The target was a sugar-specific transcriptional regulator of the TrmB family from Bdellovibrionota, or possibly one domain of it. The binding site spanned a helix, the strand that follows it and nearby loops, where charged side chains surround a small hydrophobic patch.

Target sequence: MDNNRPSWTFFSNHGHIYFLLAANEDITAREIAMRVGITERAVLGIIQDLNEAGYIIKKKVGRANRYSIISDKTLRHPLESNVLLKDLVDLISKGKEN

The binder was a nanobody, numbered here sequentially along its chain.

Starting sequence: QVQLVESGGGLVQAGGSLRLSCAASGRTSSTSTMGWFRQAPGKERDIVAAIWWRRGSTYYADSVKGRFTISRDNAKNTVYLQMNSLKPEDTAVYYCNADEVDSDGYDIYDSWGQGTQVTVSS

Here is the predicted structure of the unmutated complex.
Amino acid sequence: MDNNRPSWTFFSNHGHIYFLLAANEDITAREIAMRVGITERAVLGIIQDLNEAGYIIKKKVGRANRYSIISDKTLRHPLESNVLLKDLVDLISKGKEN
Amino acid sequence: QVQLVESGGGLVQAGGSLRLSCAASGRTSSTSTMGWFRQAPGKERDIVAAIWWRRGSTYYADSVKGRFTISRDNAKNTVYLQMNSLKPEDTAVYYCNADEVDSDGYDIYDSWGQGTQVTVSS
């Protein structure tokens, strides 16, 4: 549900894309762009940022670019740098089981 | 585009060690990541380890963590995979891979070596 984007969100687009990749390794850059509401070129730039910083890795299966998240790292900002990304991903994926 | 030459494969008993080398030549200034992939018979090719060229950070598949070490020699444009405590399930063709990116960070080339066989006998 992204027909009415709020004026701000708690996560940056880096966070949004990281979580989308965590949920579906097969998601395409075009689908990410549609769901996040940015251009495909902007999605690819964010994927490069995540890859360069070591938060995702290319799987290189066949001809499709697929990415796995690397979640045994902490959040980047010093305020949250003691928090594992795995725990955050788990919380987001499980928060709706009730 | 870089050219990649692997070496160091062979036959080894379980528990033994091998060191693979991958020398990169040609235009190497655009290299972002180098790594090793392996393919066992009847399996898809799968990542083993990678090193981010600029940052020096490393990645390892869970199956090899603590046993394999990827390293680099920037002066020789060479990446190494030290494989210790080898197991029969490590038997595969090992491929060296390099990603090259443009100045904006977008992928331009994906280069592969010819592969080197590693066989671990039980």
């Amino acid at each position: 549900m992204d027909n009415n984007r709020p004026s701000w969100t708690f996560f940056s687009n880096h966070g949004h894309i990281y979580f989308l990749l965590a949920a579906n390794e097969d998601i395409t850059a075009r689908e990410i762009a549609m769901r996040v509401g940015i251009t495909e070129r902007a999605v690819l730039g964010i994927i490069q940022d995540l890859n360069e910083a070591g938060y995702i890795i290319k799987k290189k299966v066949g001809r499709a670019n697929r990415y796995s998240i690397i979640s045994d790292k902490t959040l980047r900002h010093p305020l949250e740098s003691n928090v594992l990304l795995k725990d955050l991903v788990d919380l987001i994926s499980k928060g709706k089981e009730n | 585009q870089v050219q990649l030459v692997e070496s160091g494969g062979g036959l080894v008993q379980a528990g033994g060690s091998l060191r693979l080398s991958c020398a990169a030549s040609g235009r190497t200034s655009s290299t972002s990541t180098m790594g090793w992939f392996r393919q066992a018979p009847g399996k898809e090719r799968d990542i083993v380890a990678a090193i981010w060229w600029r940052r020096g950070s490393t990645y390892y598949a869970d199956s090899v963590k603590g046993r394999f070490t990827i390293s680099r020699d920037n002066a020789k444009n060479t990446v190494y995979l030290q494989m210790n405590s080898l197991k029969p399930e490590d038997t595969a063709v090992y491929y060296c891979n390099a990603d090259e990116v443009d100045s904006d960070g977008y992928d331009i080339y994906d280069s592969w070596g010819q592969g080197t066989q590693v066989t671990v006998s039980s």

None of these binders was made or tested, and all structures and binding effects are predictions. Each design was built on and compared with the best one so far, called the template, which was at first the starting nanobody.

## Design 1

Thr33Arg/Tyr59Arg likely gave a poorer binder than the template. Thr33 in CDR1 had only grazed the target's Asn51, while Tyr59 in CDR2 had rested on its Ile57 and Ile70. Arginine may have suited that hydrophobic pair badly, but the variant had no reliable pose, and neither substitution was tried alone.

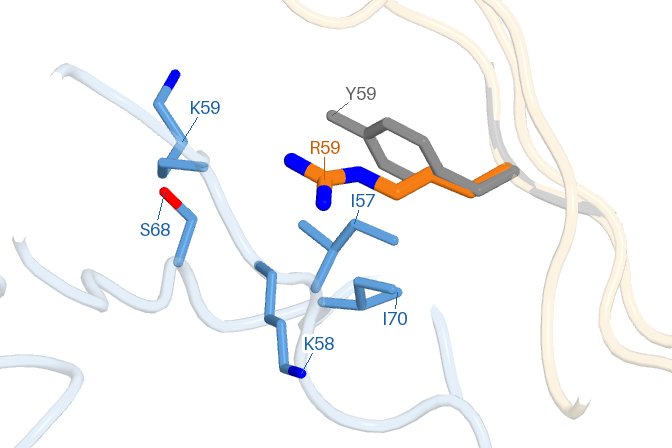
Tyr59Arg overlaid on the template's pose near target Ile57, Lys59 and Ile70, with the old side chain gray, the new one orange and target residues blue. In every panel, a dashed line is a polar contact in that particular model; the text follows the consensus of the predictions, so the two can differ.

## Design 2

The Trp52Pro substitution seemed to hurt predicted binding. This CDR2 tryptophan had hydrogen-bonded to the backbone of the target's Asn51 and lain against Asn51, Glu52, Gly54, Ile57 and Ile70. The variant could not be placed with confidence, but proline offers neither a broad ring nor a hydrogen-bond donor.

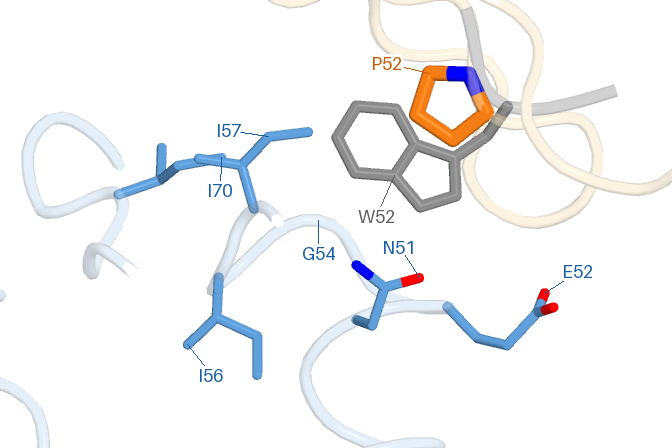
Trp52Pro overlaid on the template's pose beside target Asn51, Glu52, Ile57 and Ile70.

## Design 3

Against the target, Tyr59Ile made for a worse predicted binder, with no dependable pose. Isoleucine kept a hydrophobic side chain at this CDR2 position, so hydrophobicity alone appeared insufficient. Covering the target's Ile57 and Ile70 may have required tyrosine's reach and flat face.

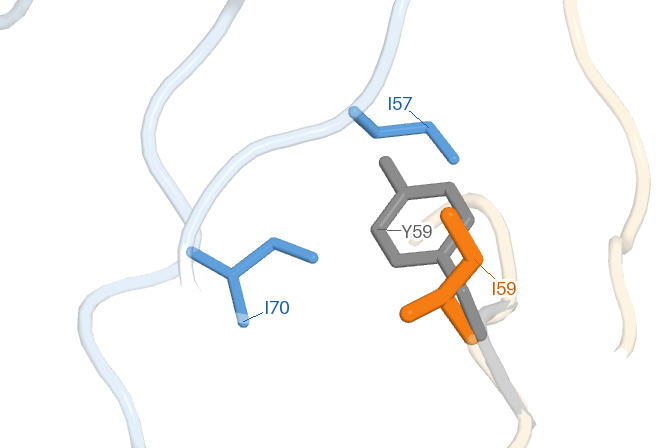
Tyr59Ile overlaid on the template's pose beside target Ile57 and Ile70.

## Design 4

With Asp110Asn, modelled binding held roughly steady. Asp110 in CDR3 had formed a salt bridge with the target's Lys60, and asparagine keeps the shape without the charge. That charge was perhaps dispensable, although the variant's pose was too uncertain to show what replaced the bridge. The template was retained.

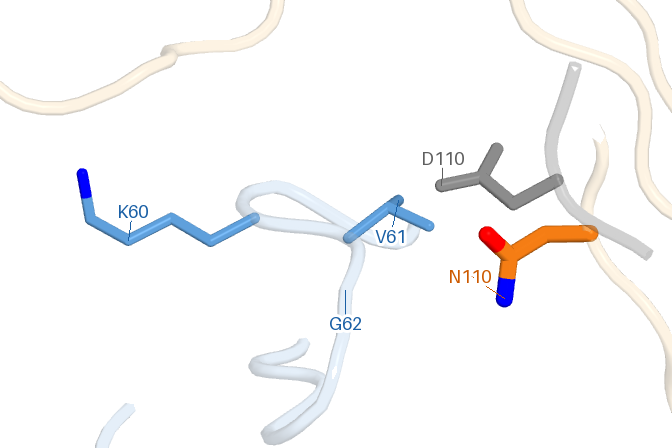
Asp110Asn near target Lys60, Val61 and Gly62.

## Design 5

Trp52Tyr/Tyr59Leu was likely a poorer binder than the template. Both original CDR2 rings had contacted the target's Ile57 and Ile70, and both replacements were smaller. They plausibly covered less of the patch, but no trustworthy pose emerged and their effects could not be separated.

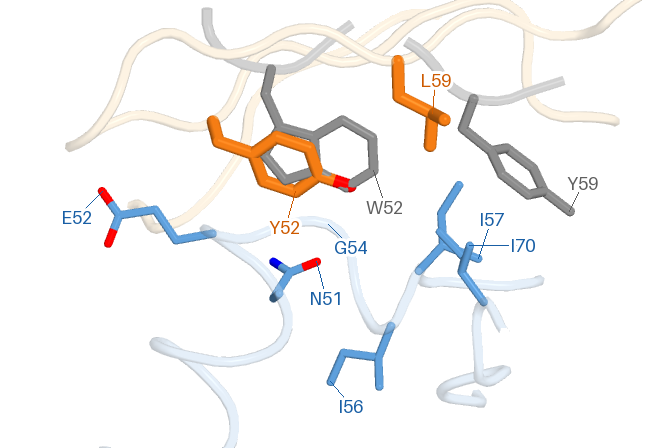
Trp52Tyr/Tyr59Leu near target Asn51, Glu52, Ile57 and Ile70.

## Design 6

Arg55Tyr/Asp99Leu appeared to weaken predicted binding. Arg55 in CDR2 had hydrogen-bonded to the backbone of the target's Glu52 and touched Ala53. Asp99 in CDR3 had paired with the target's Lys58 and Lys60, which leucine cannot do. Either loss could have mattered, and the variant's placement remained unresolved.

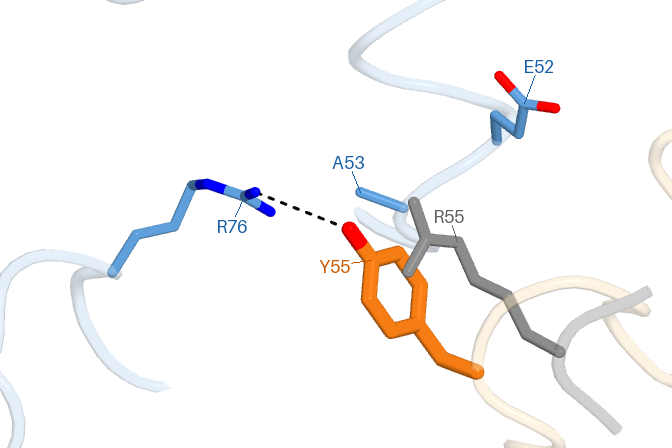
Arg55Tyr near target Glu52, Ala53 and Arg76.

## Design 7

Tyr59Val/Asn97Val made for a worse binder in the model, without a convincing pose. Valine at 59 offered little reach toward the target's isoleucines, and valine at 97 in CDR3 could not reproduce asparagine's hydrogen bond to the target's Lys60. The drop could have come from either.

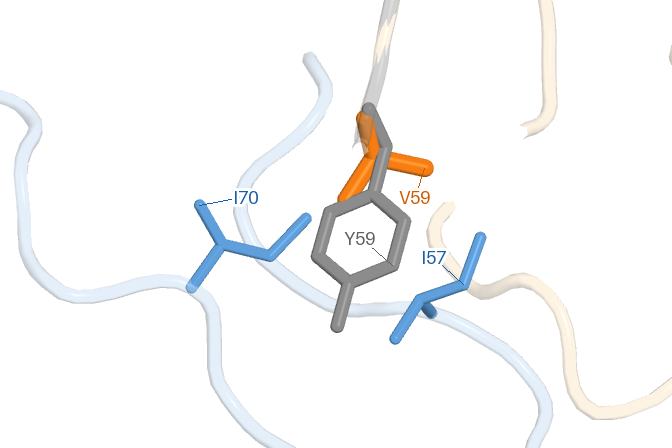
Tyr59Val overlaid on the template's pose beside target Ile57 and Ile70.

## Design 8

With Val101Arg, predicted binding rose greatly, and this design became the template. Val101 in CDR3 had made no lasting contact. Arginine reached the target's helix, forming salt bridges with Asp49 and Glu52, hydrogen-bonding to the backbone of Gly45 and lying against Gln48. Its long chain and positive tip appeared well matched to this acidic face.

The pose also shifted. The binder's Ser32 gained a hydrogen bond to the target's Gln48 and contact with Glu52, and framework Phe37 moved from the target's Lys60 to Lys58. The binder's Asp46 lost its salt bridge to the target's Lys59, and Tyr59 left the target's Ile70.

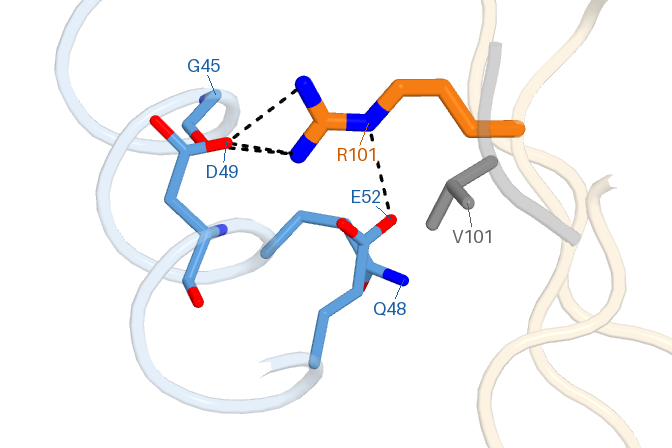
Val101Arg, with the old binder overlaid on the new pose, beside target Gly45, Gln48, Asp49 and Glu52.

## Design 9

Trp52Ser was likely a far poorer binder than the template. In the shifted pose, the tryptophan still bonded to the backbone of the target's Asn51 and covered Glu52, Gly54, Ile57 and Ile70. The variant yielded no reliable pose; serine, like proline, was presumably too small to fill that space.

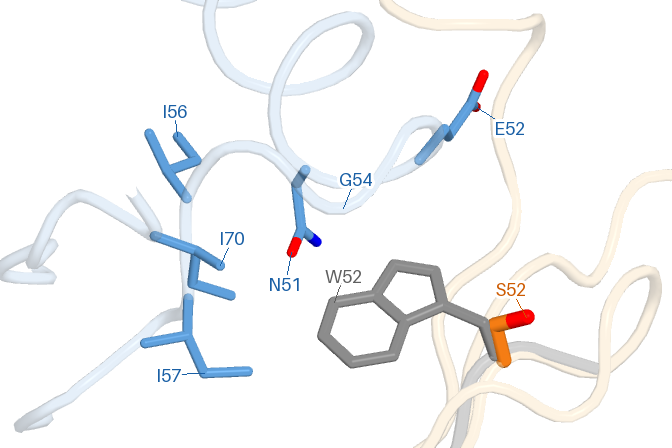
Trp52Ser overlaid on the template's pose beside target Asn51, Glu52, Ile57 and Ile70.

## Design 10

The Tyr59Leu/Asp110Glu pair seemed to hurt predicted binding badly, and its placement was uncertain. Tyr59 had rested on the target's Ile57, and Asp110 had by now paired with Lys58. Glutamate preserved the charge but added length. Losing the ring at 59 fitted the earlier declines, though glutamate may have contributed.

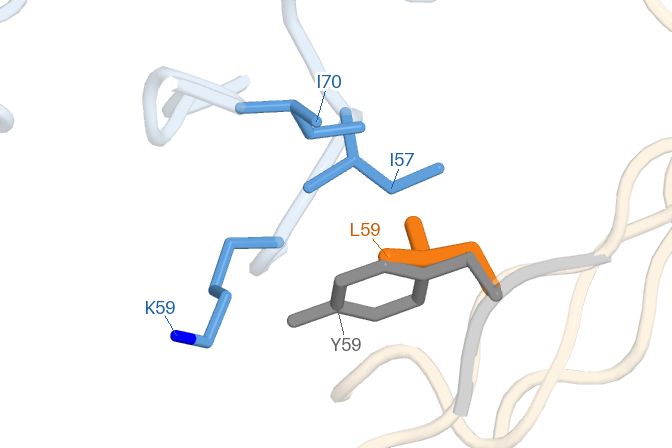
Tyr59Leu overlaid on the template's pose near target Ile57, Lys59 and Ile70.

## Design 11

Arg101Tyr made for a worse predicted binder. Tyrosine kept contact with the target's Gln48 and hydrogen-bonded to Asn51, but gave up the bonds to Gly45, Asp49 and Glu52. Elsewhere, the binder's Arg54 paired with the target's Glu52, while Ser32 lost its hydrogen bond to Gln48. Bulk at 101 apparently could not replace a well-placed positive charge.

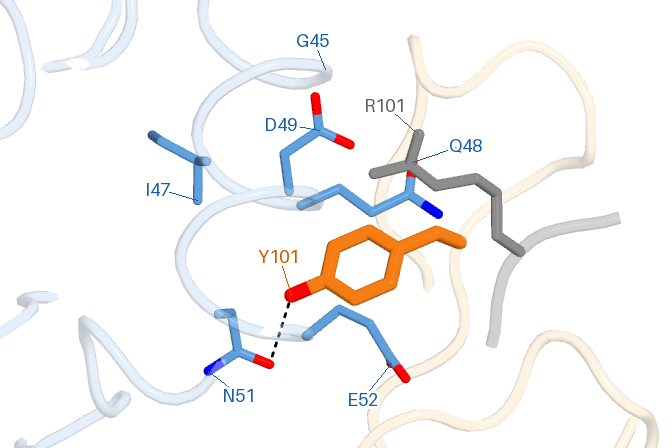
Arg101Tyr near target Gly45, Gln48, Asp49, Asn51 and Glu52.

## Design 12

With Asp99Asn/Asp110Gly, modelled binding dropped sharply and no firm pose was found. Both CDR3 aspartates had formed salt bridges with the target's Lys58, and Asp99 had also hydrogen-bonded to Asn51. Removing both charges probably left the lysine poorly partnered, and glycine may also have loosened the loop.

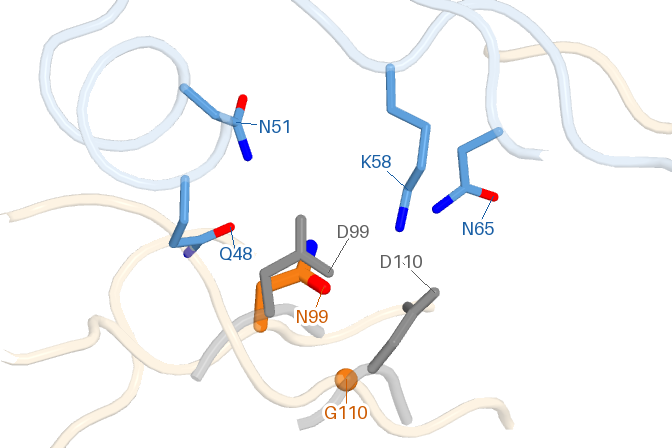
Asp99Asn/Asp110Gly overlaid on the template's pose near target Asn51 and Lys58.

## Design 13

Tyr106Glu/Asp110Ser was likely a better binder, and both CDR3 substitutions entered the template. Tyr106 had leaned on the target's Arg41, which glutamate only brushed, although its charge complemented the arginine. Ser110 replaced the salt bridge to the target's Lys58 with a hydrogen bond, while Asp99 still supplied a negative partner. These contacts did not clearly explain the gain, and neither substitution could be credited alone.

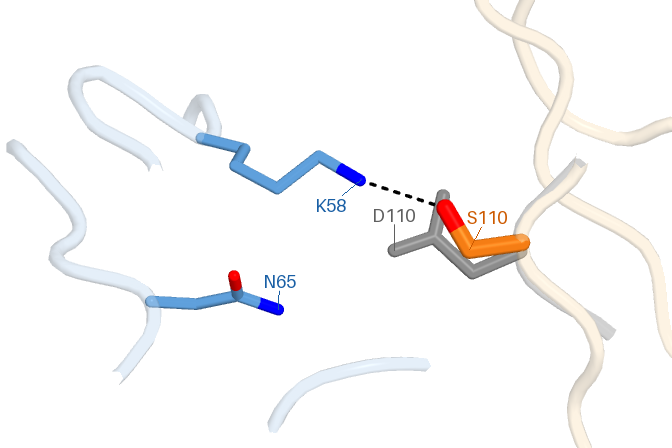
Asp110Ser near target Lys58 and Asn65.

## Design 14

Ser32Asp/Asp99Glu appeared to damage predicted binding severely, leaving no credible pose. Ser32 in CDR1 had hydrogen-bonded to the target's Gln48 and touched Glu52, which might repel an aspartate. At 99, the longer glutamate may have misplaced the charge that paired with the target's Lys58. Either explanation remained possible.

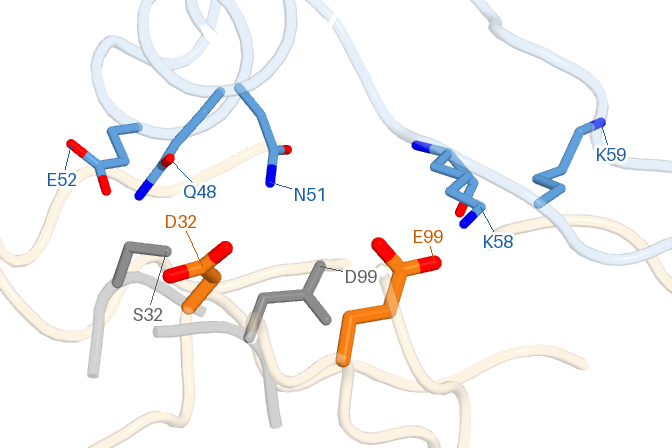
Ser32Asp/Asp99Glu near target Gln48, Glu52 and Lys58.

## Design 15

Arg54Tyr made for a far worse predicted binder, with an undetermined pose. This CDR2 arginine had no persistent target contact in the template, so contacts did not explain the loss. It had paired with the target's Glu52 in the starting design, and its charge may still have helped from a distance.

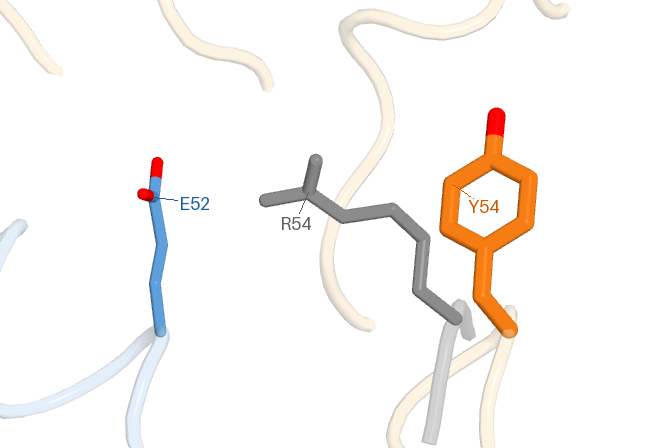
Arg54Tyr overlaid on the template's pose near target Glu52.

## Design 16

With Thr33Ile/Trp53Leu, modelled binding rose, and both substitutions were carried forward. Ile33 in CDR1 grazed the target's Asn51, as threonine had, and also Ile57. Neither residue at 53 in CDR2 made a stable contact. The binder's Trp52 gained a hydrogen bond to the backbone of the target's Glu52, while Ser32 lost its bond to Gln48. The pair may have helped seat the tryptophan, but their separate roles were unknown.

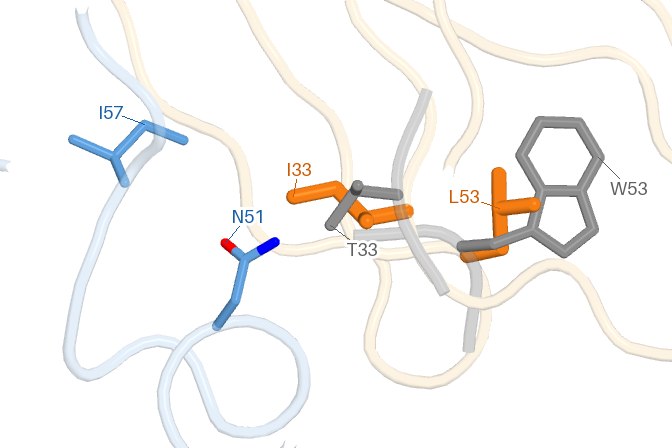
Thr33Ile/Trp53Leu near target Asn51 and Ile57.

## Design 17

Asp99Thr/Asp107Trp was likely a far poorer binder than the template. These CDR3 aspartates had formed salt bridges with the target's Lys58 and Arg41, respectively. No reliable pose was obtained, but neither replacement could supply the negative charge, and tryptophan added considerable bulk beside the helix.

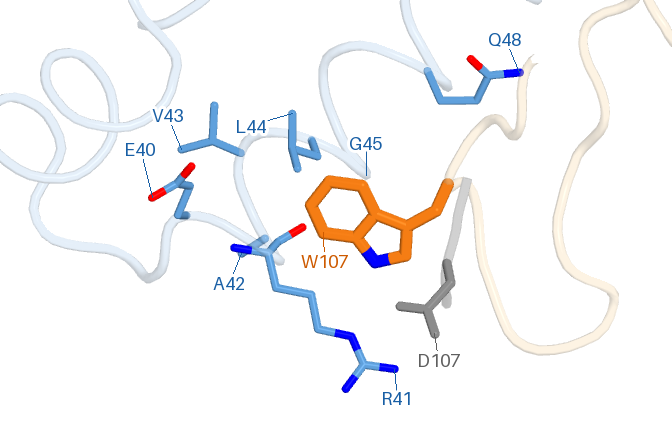
Asp107Trp overlaid on the template's pose near target Arg41, Leu44 and Gln48.

## The final design and the target's preferences

Design 16 was the best overall, with a confidently modelled interface and far better predicted binding than the start. It carried Thr33Ile/Trp53Leu/Val101Arg/Tyr106Glu/Asp110Ser.

Final sequence: QVQLVESGGGLVQAGGSLRLSCAASGRTSSTSIMGWFRQAPGKERDIVAAIWLRRGSTYYADSVKGRFTISRDNAKNTVYLQMNSLKPEDTAVYYCNADERDSDGEDIYSSWGQGTQVTVSS

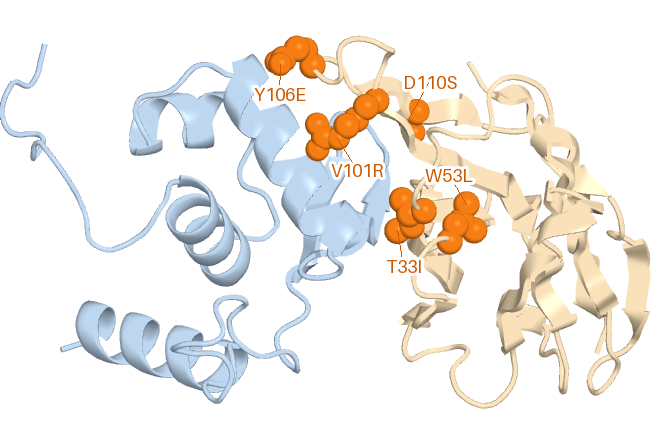
The final complex, with the target pale blue, the binder pale orange and side chains that differ from the start as orange spheres.

The predictions favored a long, positive side chain at binder position 101, facing the target's Asp49 and Glu52, and aromatic rings over its hydrophobic patch: Trp52 on Ile57 and Ile70, and Tyr59 on Ile57. The target's Lys58 was met by the binder's Asp99 and Asn97, and its Arg41 by Asp107 and Glu106, although these positions were only ever changed in pairs. The binder's Arg55 bonded to the backbone at the end of the target helix, and framework Arg45 and Ile47 made backbone hydrogen bonds with the target strand.

The predictions argued against shrinking the binder's rings at 52 and 59 or replacing Arg54 or Arg101 with tyrosine. Every design that altered Asp99 also fared worse, whereas position 110 could do without its charge. Overall, they favored broad aromatic cover of the patch, flanked by charges complementary to the target's own.